The target is a YheU family protein from a Bdellovibrionales bacterium.

Target sequence: MLAITNGNKKDEEYLEIPRARISSPALSSLIEEFILREGTDYGHTETSLEEKKRVVYKQLDSGRVKIVYSLTTQNTTLILSEDLARL

Starting nanobody, numbered sequentially along the chain: EVQLVESGGGLVQPGGSLRLSCAASGFTLDDYITAWFRQAPGKEREGVSGIDNIDGSTYYADSVKGRFTISSDNAKNTVYLQMNSLRPEDTAVYYCARFVFDSDSDSGLVIRLYWGKGTLVTVSS

Here is the predicted structure of the unmutated complex.
């Protein structure tokens, strides 16, 4: 479960990173960064960071969110699985 | 100093086979992922195949599934790409890349990326 390429699309090249390779503190930080980057209000404004993180953890468990290493930016980040499928 | 050396490229007729090697030296590692990438003239680099050294899981681009096989020989610190049923569109410079994980850092995630110099594969009548 590795490496995804962007064939003909103008997206970044990614290597999918196994969750087991990511420590719990590092994964928590990646999830928090993902939440901030998406700017999504998960319903009402009182939704806590911990509740938002639980949603992302479920998305990782289901495979709807993936951990990837970008060859272009040389950074690890989270991405929606549908965005990888769109290439 | 870390070095990755690809070998096994060359000229082959369509339908032929080649085996690429990616040998690593200058480091002892037990936590890495090796991936093969290729770049044809005038095209962007694309991922071809990869292998996780820890659990042995593999990846293949759709264009090479069933024709290419990735494997590792940890005793030789080498990863192989067996390429069968080669087609003219497989012509490219093939690069191995190694993603080395350092899980002991304070951040809990450090990935070091090493590239080989590439080996040319030409598939032509």
């Amino acid at each position: 479960m590795l490496a995804i390429t962007n064939g003909n699309k103008k997206d970044e090249e990614y290597l999918e990173i196994p969750r087991a390779r990511i420590s719990s503190p590092a994964l928590s930080s990646l999830i928090e960064e993902f939440i901030l980057r998406e700017g999504t209000d998960y319903g009402h404004t009182e939704t806590s960071l911990e509740e938002k993180k639980r949603v992302v953890y479920k998305q990782l468990d289901s495979g709807r969110v993936k951990i990837v290493y970008s060859l272009t930016t040389q950074n690890t980040t989270l991405i929606l699985s549908e965005d990888l499928a769109r290439l | 100093e870390v070095q990755l050396v690809e070998s096994g490229g060359g000229l082959v007729q369509p339908g032929g086979s080649l085996r690429l090697s990616c040998a690593a030296s200058g480091f002892t590692l037990d936590d890495y992922i090796t991936a093969w990438f290729r770049q044809a003239p005038g095209k962007e680099r694309e991922g071809v195949s990869g292998i996780d050294n820890i659990d042995g899981s593999t990846y293949y681009a759709d264009s090479v599934k069933g024709r290419f096989t990735i494997s590792s020989d940890n005793a030789k610190n080498t990863v192989y790409l067996q390429m069968n049923s080669l087609r003219p569109e497989d012509t490219a410079v093939y690069y191995c890349a190694r993603f080395v994980f350092d899980s002991d850092s304070d951040s809990g995630l450090v990935i070091r990326l090493y590239w080989g110099k590439g080996t040319l594969v030409t598939v032509s009548s």

Nothing here was measured in a lab: every structure and every outcome is a computed prediction.

The first trial was F101->I/L113->D, and predicted binding strength came out lower than for the running best, the starting nanobody. In CDR3, F101 had rested against the target's I17 and R21, while L113 grazed its Y69 and L71. The variant could not be placed reliably on the target, so contacts offered no explanation.

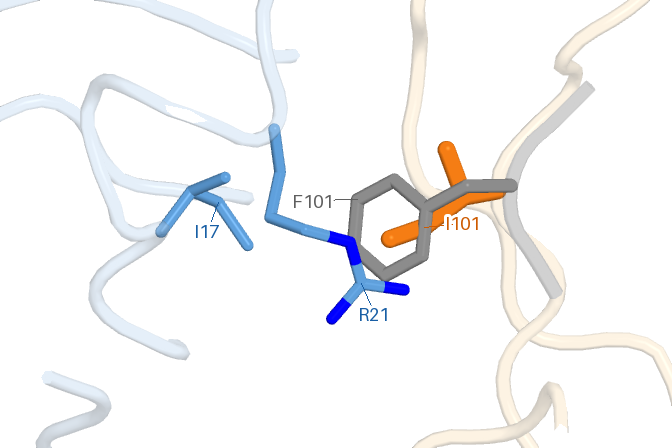
F101->I beside the target's I17 and R21, with the old side chain gray, the new one orange and target residues blue. The close-ups each come from a single predicted structure, whose polar contacts are dashed; the description keeps to bonds found in a majority of the models.

For D31->N/N53->Q, the model reported essentially unaltered binding. In CDR1, position 31 traded a salt bridge with the target's R21 for a hydrogen bond, suggesting that a neutral amide could serve there. Position 53 only brushed that arginine before and after. Neither replacement was kept.

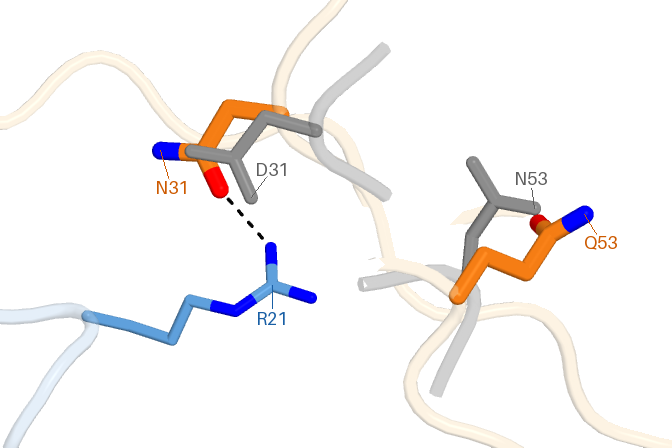
D31->N and N53->Q near the target's R21.

The short version for Y59->M/F101->Q was likely worse binding. Y59 in CDR2 had lain against the target's L2 and A3, and F101 against its I17 and R21. With both rings gone, no dependable binding arrangement emerged, and the blame could not be divided.

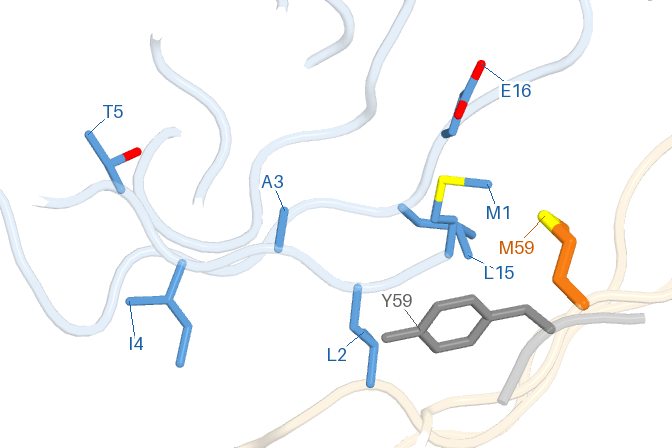
Y59->M with the target's M1 to T5, L15 and E16.

Variant L29->S/L113->D brought a predicted affinity gain and became the running best. Position 29 had no steady target contact in either form. D113, however, turned leucine's glancing touch into hydrogen bonds with the target's Y69 and Q74. A carboxylate accepts such bonds well, making it the plausible contributor, although it was not isolated and had also been part of the first trial's loss.

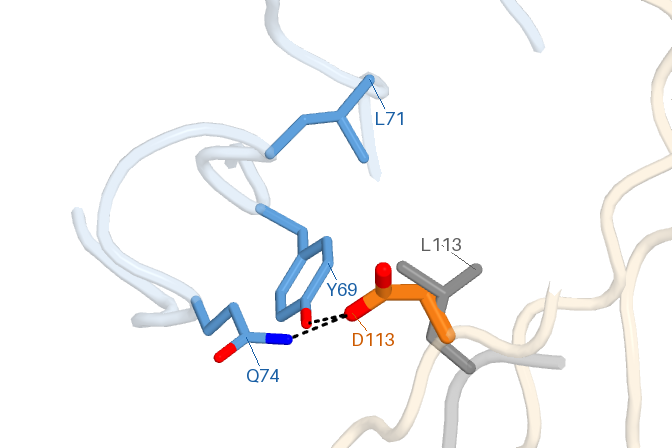
L113->D among the target's Y69, L71 and Q74.

F101->M left the modelled hold on the target tighter, and was carried forward. Methionine kept the contact with the target's I17 and gave up the one with R21. A flexible hydrophobic chain may have fitted more easily than a rigid ring, though the contacts alone did not account for the gain.

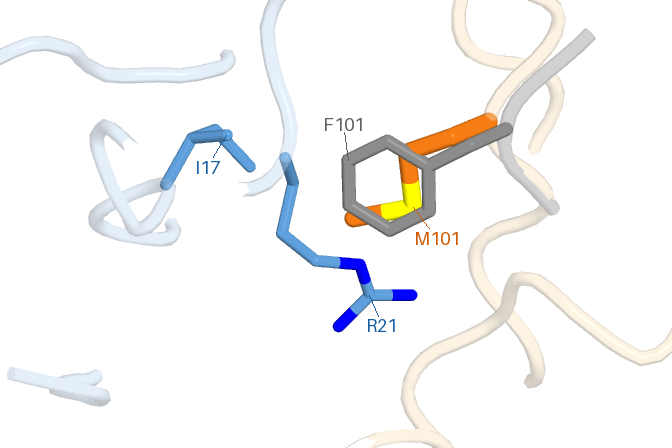
F101->M next to the target's I17 and R21.

If tested, D52->E/G108->V was expected to come out behind the running best. The longer acid in CDR2 still formed a salt bridge with the target's R21, but the binder's neighboring I54 lost its contact with that arginine. Position 108 in CDR3 merely skimmed the target's A26, as glycine or valine.

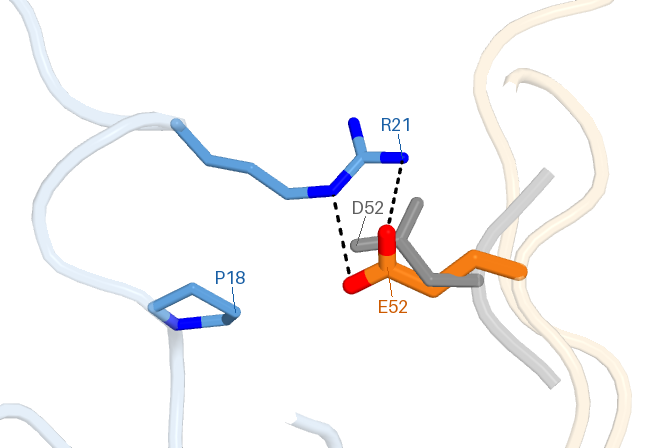
D52->E with the target's P18 and R21.

Predicted binding strength for Y32->R/G108->A was lower than for the running best. Arginine in CDR1 lost tyrosine's faint contact with the target's R21, and alanine added nothing at its A26. Charge repulsion or reduced loop flexibility could have mattered, but the contacts left the cause unclear.

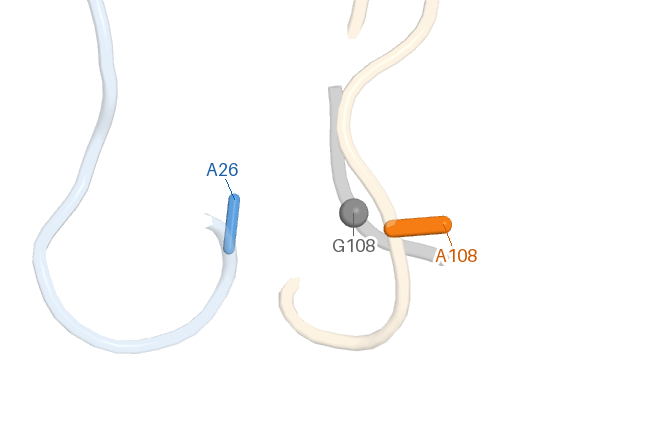
G108->A near the target's A26.

Model output for Y59->F/F99->Q showed severely impaired binding. In the running best, Y59 lay along the target's L2, A3 and I4 and hydrogen-bonded to the I4 backbone, while F99 in CDR3 covered its L15, Y69 and L71. With a hydroxyl removed and a hydrophobic ring turned polar, the nanobody docked differently. F59 moved onto the patch F99 had occupied, and Q99 hydrogen-bonded to the target's T76.

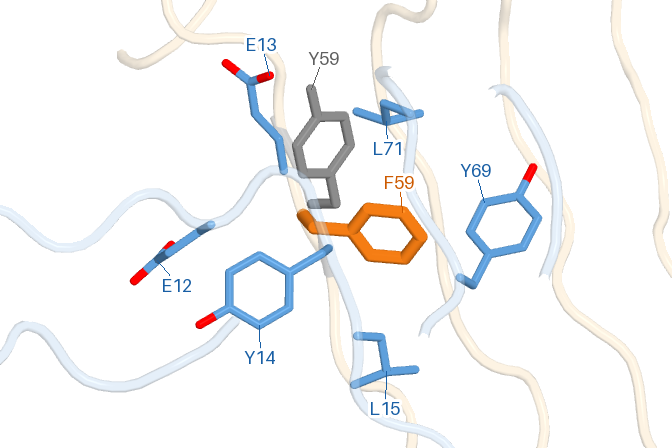
Y59->F, with the old binder laid onto the new pose, near the target's E12 to L15, Y69 and L71.

For T34->D, the short version was likely worse binding. This CDR1 position made no steady contact with the target before or after. Any effect was presumably indirect, perhaps a new charge unsettling the loop's support.

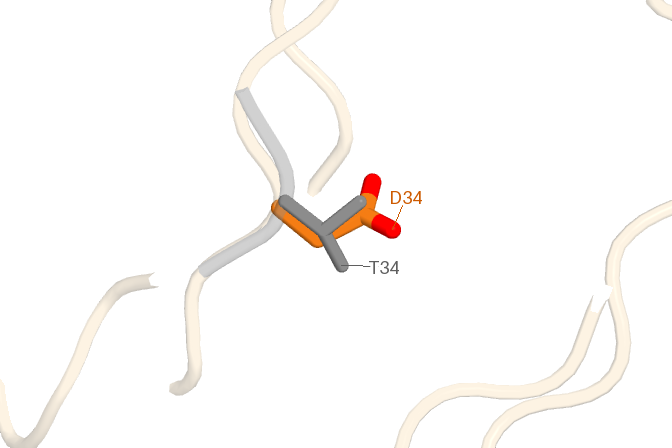
T34->D, with no target residue close enough to draw.

D52->E on its own gave a predicted affinity loss. Again the salt bridge with the target's R21 survived, and again the binder's I54 lost touch with that residue. With the charge unchanged, length looked like the problem: the extra methylene may have held the arginine in a less useful position.

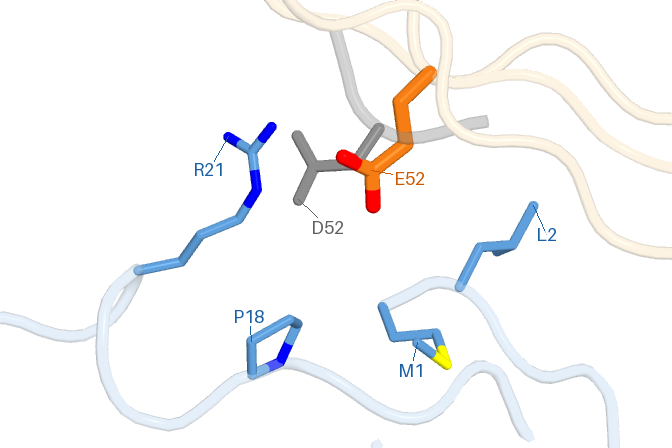
D52->E among the target's M1, L2, P18 and R21.

I33->T/F99->P left the predicted hold far looser than the running best's. I33 in CDR1 had nestled against the target's L2 and L15, adjoining the patch under F99. Shrinking both removed much of the hydrophobic surface, and proline also constrained the backbone. The nanobody shifted to another site, with both new residues near the target's V55.

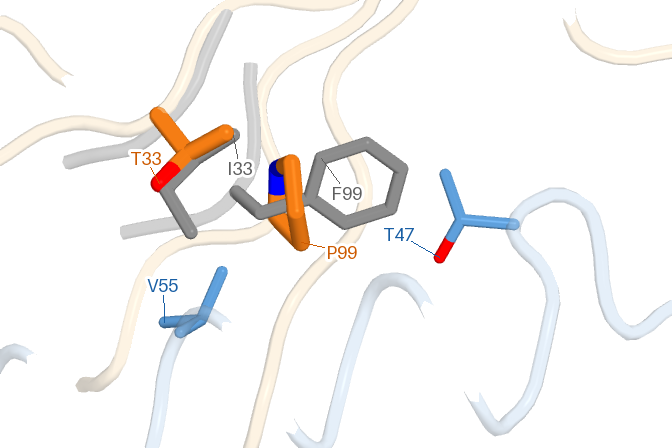
F99->P and I33->T, with the old binder laid onto the new pose, near the target's T47 and V55.

In a test, I54->R/D113->V was predicted to finish far behind the running best. R54 put a positive charge close to the target's R21, where isoleucine had offered a neutral surface. V113 still touched the target's Y69 but could not hydrogen-bond to it or to Q74. Either change could have been costly.

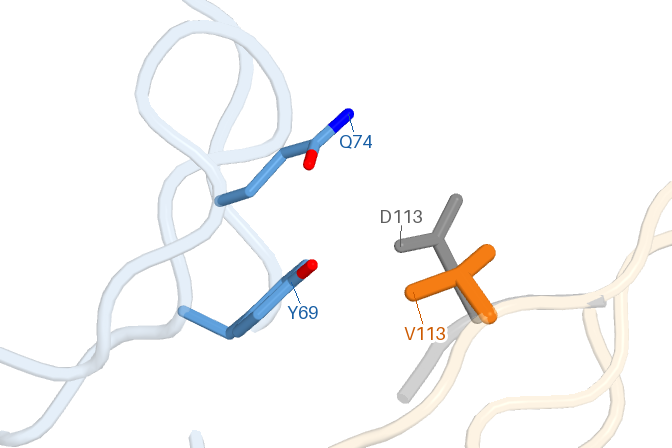
D113->V beside the target's Y69 and Q74.

Computed binding strength for F99->A fell below that of the running best. Where the ring had spanned the target's L15, Y69 and L71, alanine scarcely reached L15. New contacts elsewhere, including the binder's F37 with the target's E13, did not compensate. This lone replacement suggested that the patch needed a large side chain to cover it.

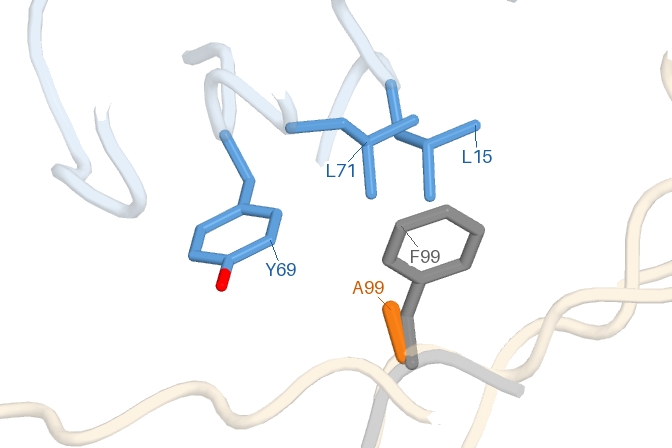
F99->A facing the target's L15, Y69 and L71.

The model indicated impaired binding for I54->E/L109->N. E54 still lay against the target's R21 but formed no salt bridge, despite the opposite charge. In CDR3, N109 abandoned leucine's contact with the target's I22 and only grazed its N75. Trading hydrophobic residues for polar ones apparently bought too little in return.

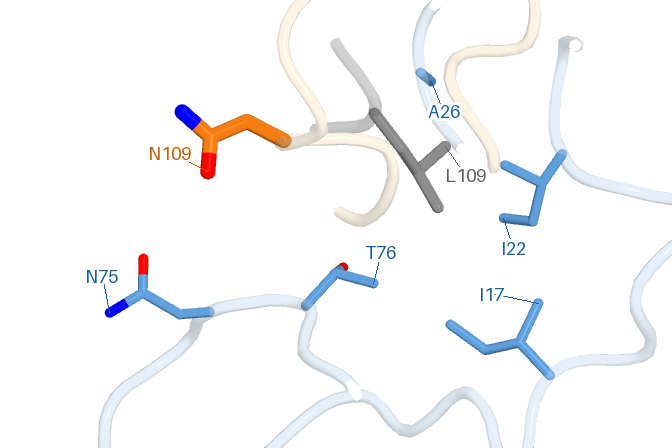
L109->N with the target's I17, I22, A26, N75 and T76.

D52->E/F99->V came down to likely worse binding. Valine reached the target's L15 and Y69 but fell short of L71. E52 once more kept its salt bridge while the binder's I54 lost contact with the target's R21. Since D52->E had already hurt alone, valine's share was uncertain.

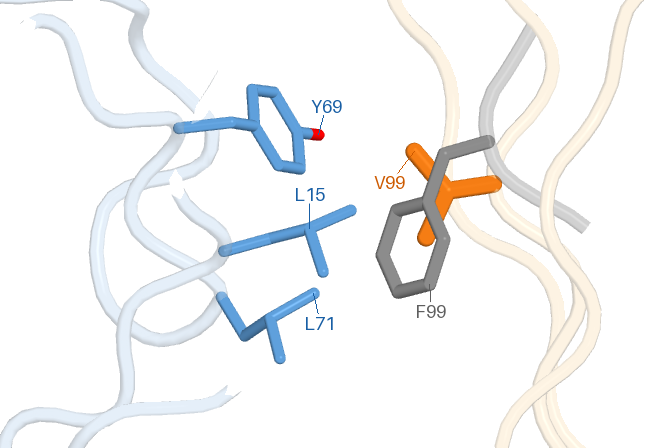
F99->V facing the target's L15, Y69 and L71.

Variant D113->Y produced a large predicted affinity loss. It removed the aspartate that hydrogen-bonded to the target's Y69 and Q74, and the model found no convincing placement for the nanobody. A bulky ring was probably a poor substitute for a compact acceptor here.

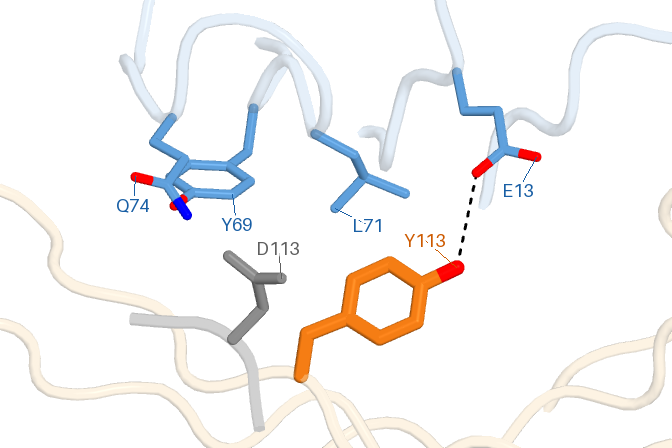
D113->Y near the target's E13, Y69, L71 and Q74.

Y59->L/L109->V left the computed hold on the target looser. L59 preserved the contacts with the target's L2, A3 and I4 but lost the hydrogen bond to the I4 backbone. The shorter V109 no longer reached the target's I22. Both stayed hydrophobic, suggesting that this property alone was not enough for the pair.

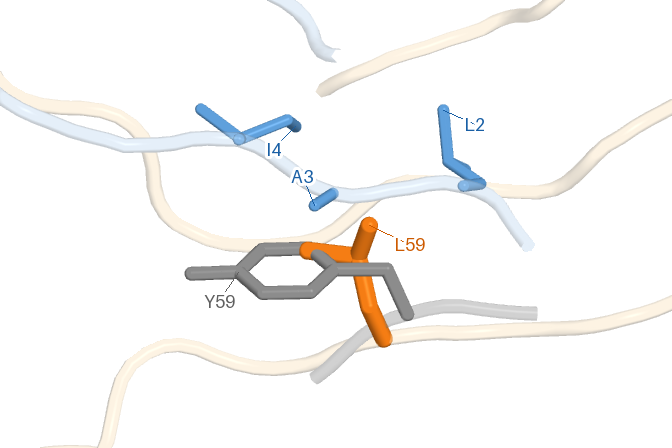
Y59->L along the target's L2, A3 and I4.

If tested, D31->N/M101->I was expected to come out ahead, and it became the running best. N31 exchanged the salt bridge for a hydrogen bond to the backbone of the target's R21, and I101 leaned on R21 instead of I17. The binder's I33 also gained contact with the target's P18, and its S103 with I22 and S23. Both new residues had appeared in earlier trials without a gain, so their value seemed to depend on context.

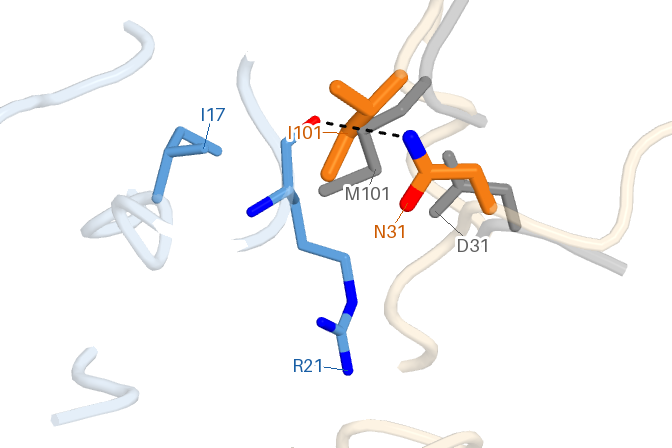
M101->I and D31->N by the target's I17 and R21.

The best design overall carried L29->S/D31->N/F101->I/L113->D. It was predicted to bind far better than the start, with moderate confidence in the modelled interface.

Final sequence: EVQLVESGGGLVQPGGSLRLSCAASGFTSDNYITAWFRQAPGKEREGVSGIDNIDGSTYYADSVKGRFTISSDNAKNTVYLQMNSLRPEDTAVYYCARFVIDSDSDSGLVIRDYWGKGTLVTVSS

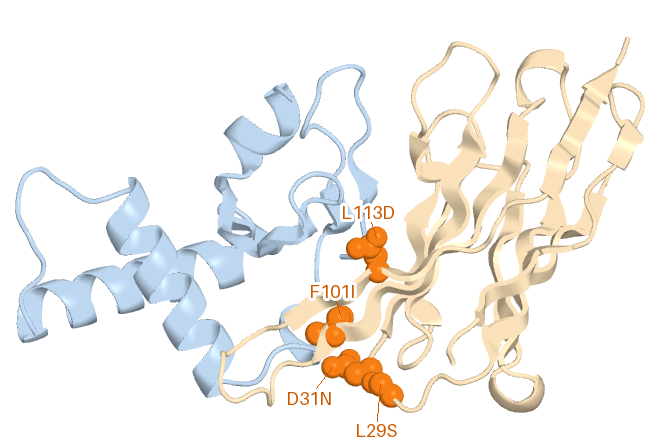
The final complex, with the target pale blue, the binder pale orange and side chains that differ from the start as orange spheres.

The predictions favor a binder that covers the target's L15, Y69 and L71 with a large hydrophobic ring, F99, and offers a short acid, D113, to the target's Y69 and Q74. Around the target's R21, they favor aspartate at binder position 52, an uncharged hydrophobic residue at 54, and N31 together with I101. They also support keeping Y59, which both lies along the target's L2 to I4 and hydrogen-bonds to its backbone, and hydrophobic I33 and L109, although these positions were only changed in pairs. The binder's F37, R45 and I111 contribute contacts too, but were never varied.

The changes to avoid, on these predictions, are shrinking the side chain at 99, lengthening the acid at 52, putting tyrosine at 113 and introducing aspartate at 34. More tentatively, the predictions also disfavor a positive charge beside the target's R21.